# Antibody Fv variants against a Marinomonas DUF2867 protein

The target is a DUF2867 domain-containing protein from Marinomonas.

Target sequence: MLDVPNAAAINRLMANAYFTDCFTHRTLNKGQSAMQVWLDMANNTPKWVDCIMWIRNRVVALFGLKKLSLIGDVIPAKQACDYLVGDQVGIFKVLFSRDQEVILEGRDKHLDVKLSLFLEPEGHVLKLYVTTVVHVKNRFGKVYMFFVVPIHKKVVPASLARLELVK

Starting Fv, with heavy and light chains each numbered sequentially: VH: QVQLVQSGAEVKKPGASVKVSCKGSGYTDEYLLIHWVRQAPGQRLEWIGEILLKNRGTKYNQKFKGRVTLTVDISASTAYMELSSLRSEDTAVYYCARSNLASHIGFEIWGQGTLVTVSS VL: DVVMTQSPLSLPVTPGEPASISCRSSQSLAEGYGEYYLNWYLQKPGQSPQLLIYGVSKRASGVPDRFSGSGSGTDFTLKISRVEAEDVGVYYCMQDYYYPFTFGQGTKVEIK

Predicted structure:
């Protein structure tokens, strides 16, 4: 059972999901929007995550799949408030954006991945919920997820911890 | 330009079930929600539930305690609400309405309503 | 459930005069982020409801600028700057933040 707040729009997107999880993190409440928090995570990606993505891109190129841009390649040409539904953020497209929650979507012929970042203010502390929802489209998608899930479970907490480096 | 057209009025006895249809267009939109709302005579509007067409995911008002089932037939571009174990207090006009998860605009388009009368 | 309370419940008006309808929620509608899940609908006689205002203050497509919404926290207001004959009907506020979504009692606006 995921510990996602009932108000989160991601709850409407979970039916028939192959994989779901949710990570939480607490950081300083500076009045930031969910999109700003996402950009802060993306711009402070740990080097070992970049390395894993580089290795992944070489492997998928051998199988004729599209390479993914690294998360750290998201250098915003825009302020967080300027992102609109449909805009590209790294390998994802903005599906839903409010100050309290952003949902990003990545699709290919094997998978449909949705990432939600939901904010819950607790005074001077901001509690973050990062929810991942994956629908698979075929057996290759299932096999891919088998290998990716352990990596995902390490990447998300590490990326959340990098938020403590943001001024 | 987009319209929601509902099935005709129904008269039912207590304990029966009713299934109201809501035919529209664009039911291939992945983030389209169909909501159901009722209005008993002289009463406020009451939200019954919603269905997301992409994944058939539903949310229900607990007041109806499993008596309501929302479904959709994408090929027929028709959403359905079935209400079972009808009571006299279920006499109301039942509306379907649509929204889009990505647009944040509330219930943009409403059906014409379907009167359901429950009498012995 | 979030209770939405409207005032007044009946509002006789003279054409050309302003009108104001109040709506109060029993809980804050996401005020911590400046986003409020409060909508206004008009149900004209013999018709389905139609959306007027969403997000407290944003007019739906085709809605005249004589309609305006405001408010924050638990208190919200719909104003009609100059009432016209076609504005008669029942006005509902509605919250779409907490499940189940809930409507106010309605305010019947009619010509004196």
């Amino acid at each position: 059972m995921l510990d996602v707040p009932n108000a989160a729009a991601i709850n409407r997107l979970m039916a028939n999901a192959y994989f779901t999880d949710c990570f939480t993190h607490r950081t300083l409440n500076k009045g930031q929007s969910a999109m700003q928090v996402w950009l802060d995570m993306a711009n402070n990606t740990p080097k070992w995550v970049d390395c894993i993505m580089w290795i992944r891109n070489r492997v998928v190129a051998l199988f004729g799949l599209k390479k993914l841009s690294l998360i750290g390649d998201v250098i915003p040409a825009k302020q967080a408030c300027d992102y609109l539904v449909g805009d590209q953020v790294g390998i994802f497209k903005v599906l839903f954006s409010r100050d309290q929650e952003v949902i990003l979507e990545g699709r290919d012929k094997h998978l449909d991945v949705k990432l939600s970042l939901f904010l819950e203010p607790e005074g001077h502390v901001l509690k973050l919920y990062v929810t991942t929802v994956v629908h698979v489209k075929n057996r290759f998608g299932k096999v891919y997820m088998f290998f990716v899930v352990p990596i995902h479970k390490k990447v998300v907490p590490a990326s959340l911890a990098r938020l403590e480096l943001v001024k | 330009q987009v319209q929601l057209v509902q099935s005709g009025a129904e008269v039912k006895k207590p304990g029966a079930s009713v299934k109201v249809s809501c035919k529209g267009s664009g039911y291939t939109d992945e983030y389209l929600l169909i909501h159901w709302v009722r209005q008993a005579p002289g009463q406020r509007l009451e939200w019954i539930g919603e269905i997301l067409l992409k994944n058939r995911g539903t949310k229900y008002n607990q007041k109806f305690k499993g008596r309501v089932t929302l479904t959709v037939d994408i090929s027929a571009s028709t959403a359905y609400m079935e209400l079972s174990s009808l009571r006299s207090e279920d006499t109301a006009v039942y509306y379907c309405a649509r929204s889009n998860l990505a647009s944040h605009i509330g219930f943009e388009i409403w059906g014409q309503g379907t009167l359901v009368t429950v009498s012995s | 459930d979030v209770v939405m309370t409207q005032s007044p419940l009946s509002l006789p008006v003279t054409p050309g005069e302003p009108a104001s309808i109040s709506c109060r929620s029993s809980q804050s509608l996401a005020e911590g982020y400046g986003e409020y899940y409060l909508n206004w609908y008009l149900q004209k006689p013999g018709q389905s409801p139609q959306l007027l205002i969403y997000g407290v203050s944003k007019r739906a497509s085709g809605v005249p600028d004589r309609f305006s919404g405001s408010g924050s926290g638990t208190d919200f207001t719909l104003k009609i700057s100059r009432v016209e004959a076609e504005d008669v009907g029942v006005y509902y506020c509605m919250q779409d933040y907490y499940y189940p979504f809930t409507f106010g009692q309605g305010t019947k606006v009619e010509i004196k």

All structures and outcomes here are computational predictions rather than measured results.

Variant 1. Heavy glutamate 50 to aspartate shortens a CDR-H2 side chain that forms a salt bridge with Arg12, on a target helix. The modelled interface improves, and this variant becomes the template for what follows. Asp50 keeps the bridge, while Arg12 gains a hydrogen bond to the backbone of heavy Gly57 and packing from heavy Lys59. Heavy Leu101 also trades target Phe96 for Ala9. The shorter acid probably lets the arginine settle closer to CDR-H2.

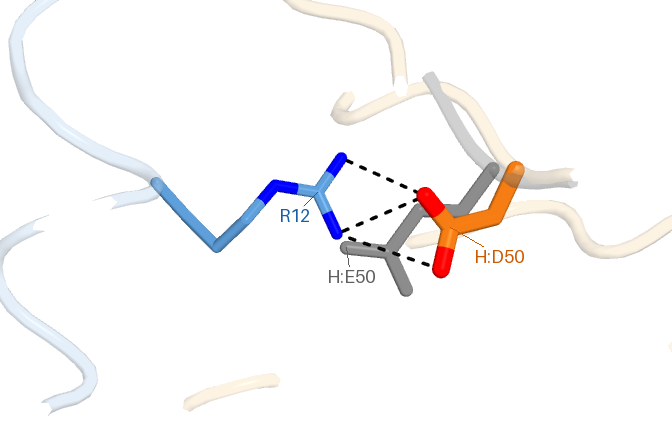
Heavy glutamate 50 to aspartate beside target Arg12, with the old side chain in gray, the new one in orange and the target residue in blue. Only one of the repeated predictions is pictured each time, with dashes for its possible hydrogen bonds; only those that persist from model to model count as bonds in the text.

Variant 2. Heavy threonine 58 to tyrosine enlarges a CDR-H2 residue that only grazes target Arg12. The variant ranks far worse, and Thr58 stays. The model cannot place the Fv reliably, so there are no new contacts to interpret. A bulky ring may disturb the stretch of the binder that cradles Arg12.

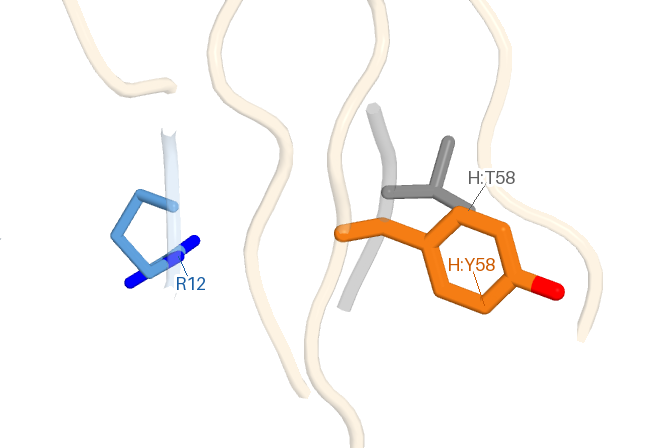
Heavy threonine 58 to tyrosine, with target Arg12.

Variant 3. Heavy tyrosine 31 to isoleucine replaces a CDR-H1 ring that lies against target Leu13 and Leu95 and hydrogen-bonds to Glu105. The ranking is about the same, so the template keeps Tyr31. Ile31 retains only the Leu95 contact, which suggests that hydrophobic packing there is enough in this template.

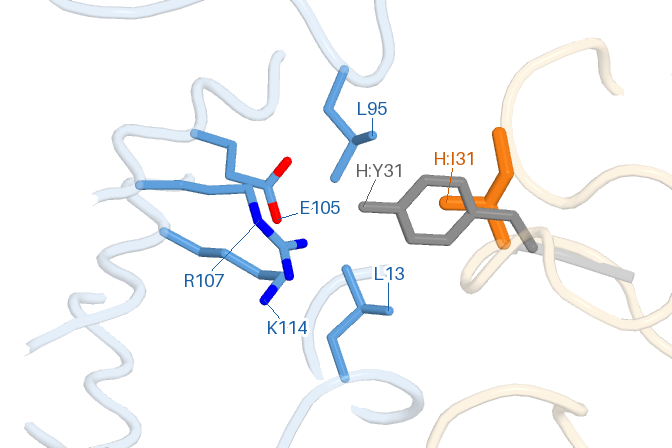
Heavy tyrosine 31 to isoleucine, with target Leu13, Leu95, Glu105, Arg107 and Lys114.

Variant 4. Light glutamate 35 to asparagine neutralizes a CDR-L1 residue that rests on target Arg98 and hydrogen-bonds to the backbone of Asp99, close to that residue's own negative charge. The calculation has no clear preference, and Glu35 remains. Asn35 makes no lasting target contact, and heavy Lys54 no longer sits near target Arg107. Relief from repulsion may offset the lost contacts.

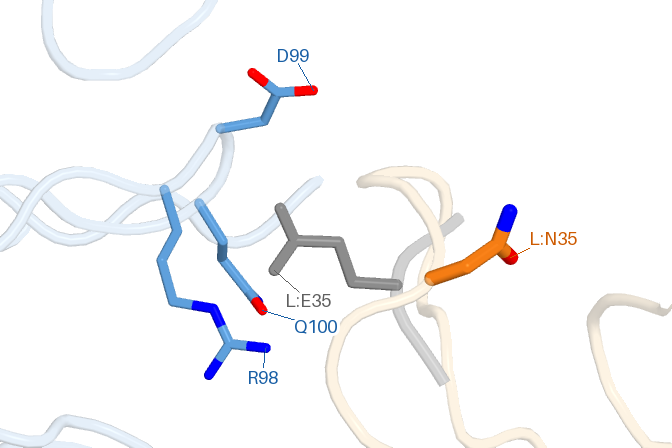
Light glutamate 35 to asparagine, with target Arg98, Asp99 and Gln100.

Variant 5. Heavy asparagine 55 to tyrosine alters a CDR-H2 residue that hydrogen-bonds to the backbone of target Arg12 and sits against Ala15. By the model, this variant is much less likely to bind, and it is set aside. No dependable arrangement of the complex emerges. A small amide can reach the target's main chain at close range, where a tyrosine probably neither fits nor reproduces the bond.

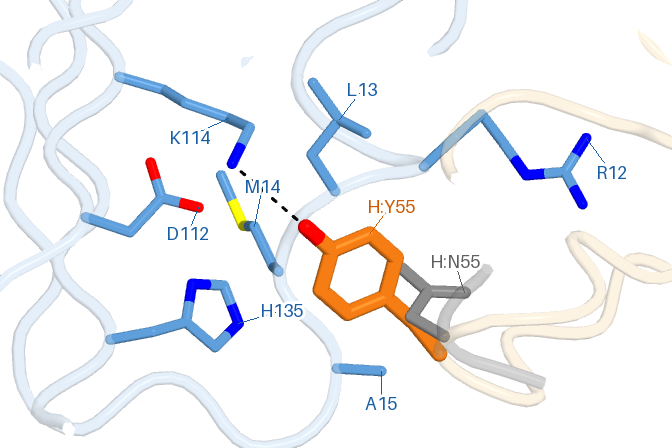
Heavy asparagine 55 to tyrosine, with target Arg12 through Ala15, Asp112, Lys114 and His135.

Variant 6. Heavy leucine 101 to phenylalanine changes a CDR-H3 residue in contact with Ala9, Arg12 and Leu13 on the target helix. The replacement is predicted to stabilize the complex and enters the template. Phe101 holds those contacts and also reaches target Phe96 and Ile103 in the strands. Elsewhere, heavy Lys54 gains a salt bridge with target Asp112, and heavy Glu30 is no longer close to target Glu105. The larger ring appears to fill a hydrophobic space between helix and strands more completely.

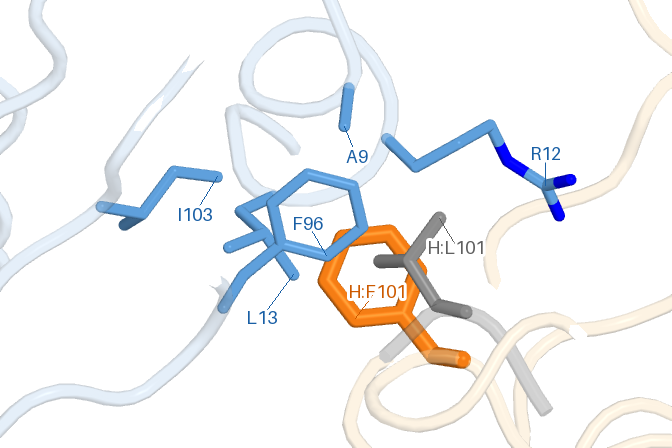
Heavy leucine 101 to phenylalanine, with target Ala9, Arg12, Leu13, Phe96 and Ile103.

Variant 7. Heavy glutamate 30 to glutamine removes the charge from a CDR-H1 residue that is salt-bridged to target Arg107. The variant ranks level with the template, which keeps Glu30. Gln30 has no persistent partner on the target. The bridge seems to add little, as is common when water competes for an ion pair.

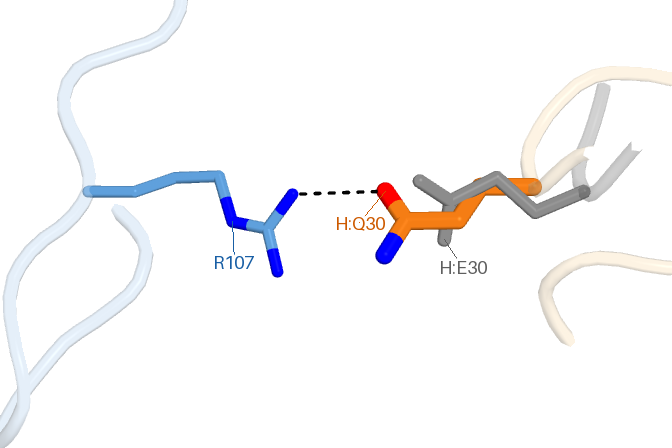
Heavy glutamate 30 to glutamine, with target Arg107.

Variant 8. Light tyrosine 99 to glutamine replaces a CDR-L3 residue that hydrogen-bonds to target Arg12. Predicted binding is essentially unchanged, and Tyr99 stays. Gln99 only brushes Arg12, while heavy Phe101 picks up target Leu95. The heavy chain's hold on Arg12 may make the tyrosine's bond dispensable.

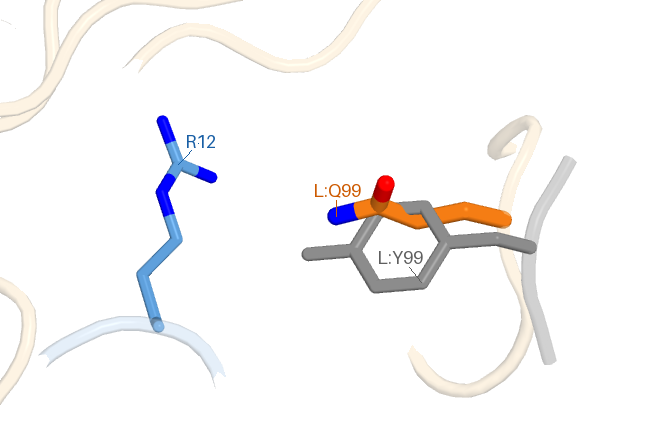
Light tyrosine 99 to glutamine, with target Arg12.

Variant 9. Heavy lysine 54 to tyrosine changes a CDR-H2 residue that pairs with target Asp112 but also lies near the positive Arg107 and Lys114. The calculation favors this variant, making it the new template. Tyr54 hydrogen-bonds to target Asp112 and Lys114 and rests against Leu13 and His135. Heavy Tyr31 gains a hydrogen bond to target Lys114, and heavy Phe101 reaches Leu95. A neutral ring probably suits this patch of mixed charge because it avoids repulsion and its hydroxyl can both donate and accept hydrogen bonds.

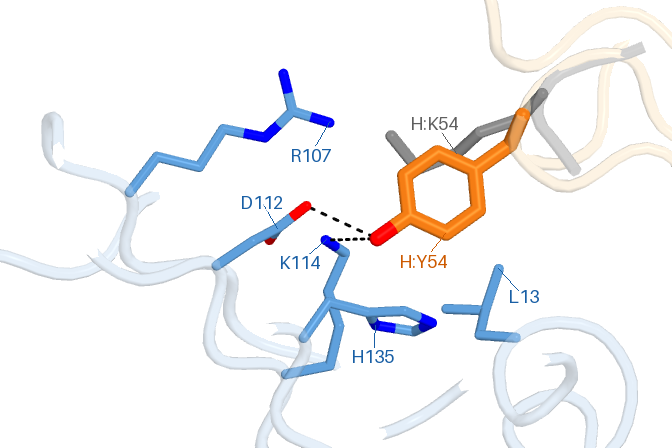
Heavy lysine 54 to tyrosine, with target Leu13, Arg107, Asp112, Lys114 and His135.

Variant 10. Light tyrosine 37 to glycine removes a CDR-L1 side chain that lies along target Arg98 and hydrogen-bonds to it. The ranking hardly moves, and the template retains Tyr37. Gly37 makes no consistent contact with the target. The contacts do not explain why losing the whole ring costs so little.

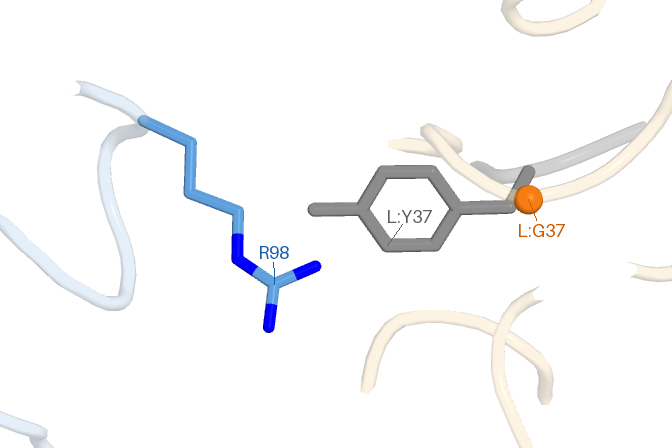
Light tyrosine 37 to glycine, with target Arg98.

Variant 11. Light glutamate 31 to phenylalanine puts a ring at a CDR-L1 position that has only glancing contact with target Gln100 and Phe118. The replacement is neither favored nor disfavored by the calculation and is not carried forward. Phe31 merely skims Gln100, apparently finding no hydrophobic surface to cover.

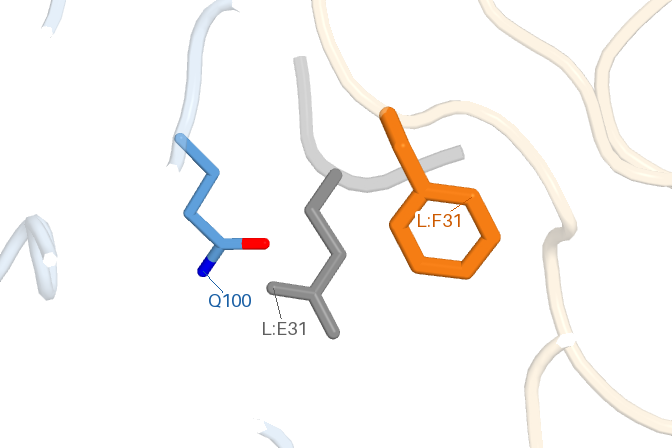
Light glutamate 31 to phenylalanine near target Gln100, with the old binder laid onto the new pose.

Variant 12. Heavy histidine 104 to proline alters a CDR-H3 residue that hydrogen-bonds to the backbone of target Ser97 and leans on Arg98. The model rates the variant about as likely to bind as the template, so His104 remains. Pro104 loses the hydrogen bond but still meets Arg98, suggesting that simple packing suffices here.

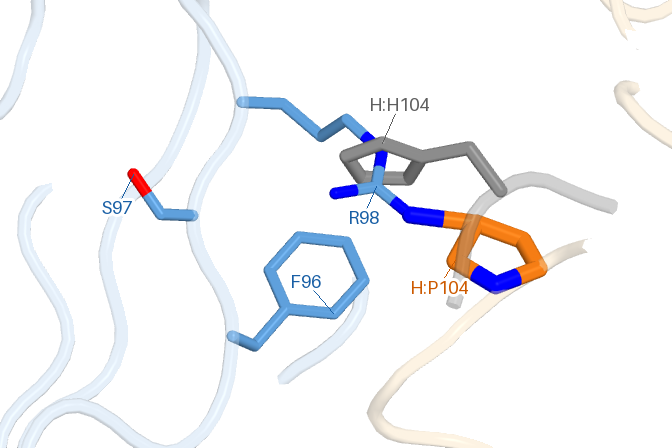
Heavy histidine 104 to proline, with target Phe96, Ser97 and Arg98.

Variant 13. Heavy aspartate 50 to lysine reverses the charge of the CDR-H2 residue that is salt-bridged to target Arg12. The modelled interface deteriorates sharply, and Asp50 is kept. The Fv no longer takes a well-defined position on the target. Both acids tried here form the bridge, so the likely cause is that lysine turns attraction to Arg12 into repulsion.

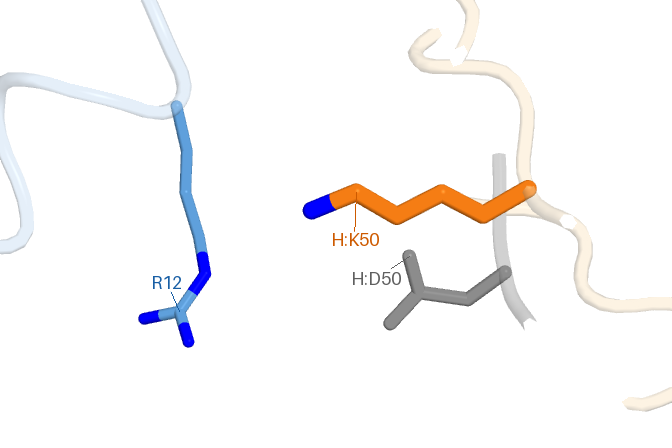
Heavy aspartate 50 to lysine, with target Arg12.

Variant 14. Light glutamate 31 to aspartate shortens the CDR-L1 acid that lies just within reach of target Gln100 and Phe118. This variant ranks better and takes over as the template. Asp31 itself still only grazes Gln100, but heavy Ala102 now contacts target Val85 and hydrogen-bonds through its backbone to Arg98, and heavy Tyr31 meets Leu13. Light Glu35 loses its packing against target Arg98 and Asp99, along with its bond to the Asp99 backbone. Local contacts do not account for the gain, which may come from a small shift of the whole Fv.

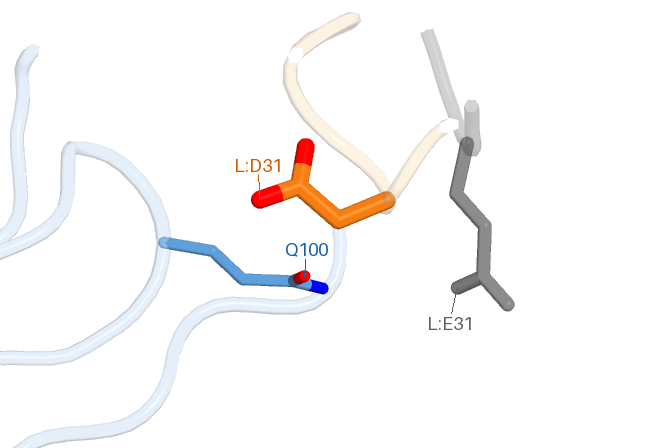
Light glutamate 31 to aspartate near target Gln100, with the old binder laid onto the new pose.

Variant 15. Light tyrosine 99 to aspartate puts an acid in place of the CDR-L3 ring that hydrogen-bonds to target Arg12. The predicted stability of the complex is much the same, and Tyr99 again stays. Light Asp99 forms no lasting target contact, and heavy Lys59 now has its positive charge near Arg12. Aspartate is probably too short to reach the arginine from here.

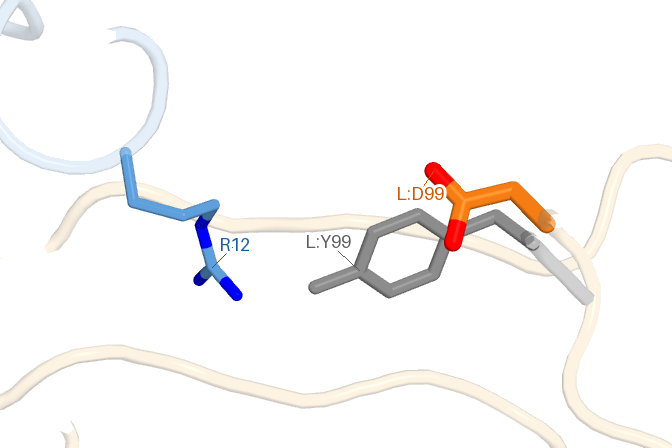
Light tyrosine 99 to aspartate, with target Arg12.

Variant 16. Light glycine 32 to alanine adds a methyl group to a CDR-L1 residue whose backbone hydrogen-bonds to target Gln100. The result is on a par with the template, which keeps Gly32. Ala32 exchanges that bond for packing against target Pro121, and heavy Ala102 loses contact with Val85. The gain and losses may roughly cancel.

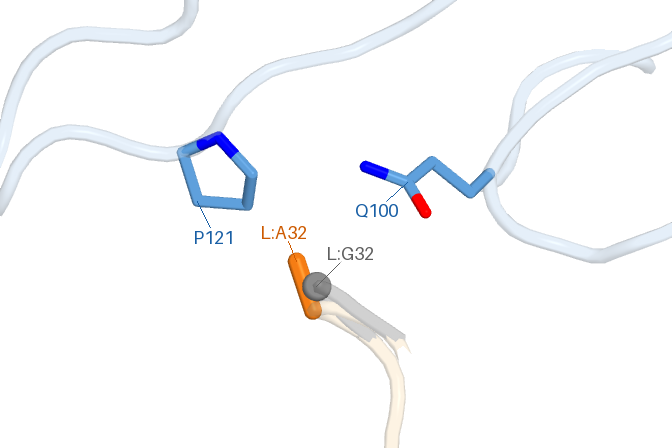
Light glycine 32 to alanine, with target Gln100 and Pro121.

The best design overall is variant 14, which carries heavy Asp50, Tyr54 and Phe101 together with light Asp31. It ranks far better than the starting Fv, and its interface is predicted with confidence.

Final sequence: VH: QVQLVQSGAEVKKPGASVKVSCKGSGYTDEYLLIHWVRQAPGQRLEWIGDILLYNRGTKYNQKFKGRVTLTVDISASTAYMELSSLRSEDTAVYYCARSNFASHIGFEIWGQGTLVTVSS VL: DVVMTQSPLSLPVTPGEPASISCRSSQSLADGYGEYYLNWYLQKPGQSPQLLIYGVSKRASGVPDRFSGSGSGTDFTLKISRVEAEDVGVYYCMQDYYYPFTFGQGTKVEIK

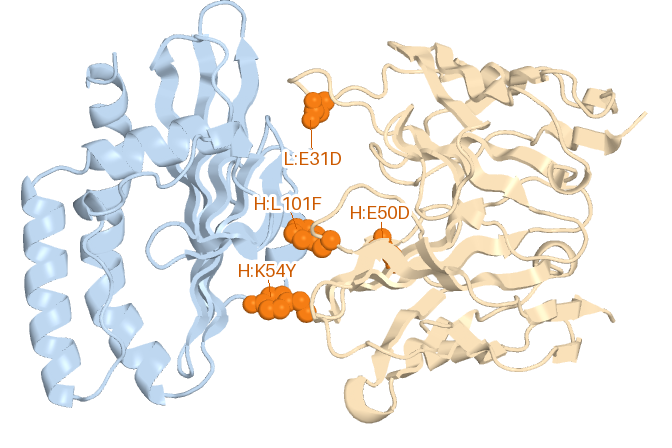
The whole final complex, with the target in pale blue, the binder in pale orange and the side chains that differ from the start as orange spheres.

The predictions favor a binder whose heavy chain grips the target helix around Arg12 and Leu13. They call for an acid at heavy 50 to pair with Arg12, with aspartate ahead of glutamate, and a small amide at heavy 55 to bond to the target backbone. Phenylalanine is preferred to leucine at heavy 101, where it spans the helix and the target's hydrophobic strand residues Leu95, Phe96 and Ile103. At heavy 54, tyrosine is preferred to lysine against target Asp112, Lys114 and His135.

The calculation also favors aspartate at light 31, though apparently through an indirect effect. It tolerates the replacements tried at heavy 30, 31 and 104 and at light 32, 35, 37 and 99, each made singly, so those contacts are not shown to be dispensable together. The changes to avoid, by the model, all lie in CDR-H2 close to target Arg12: a positive charge at heavy 50, and a ring as bulky as tyrosine at heavy 55 or 58.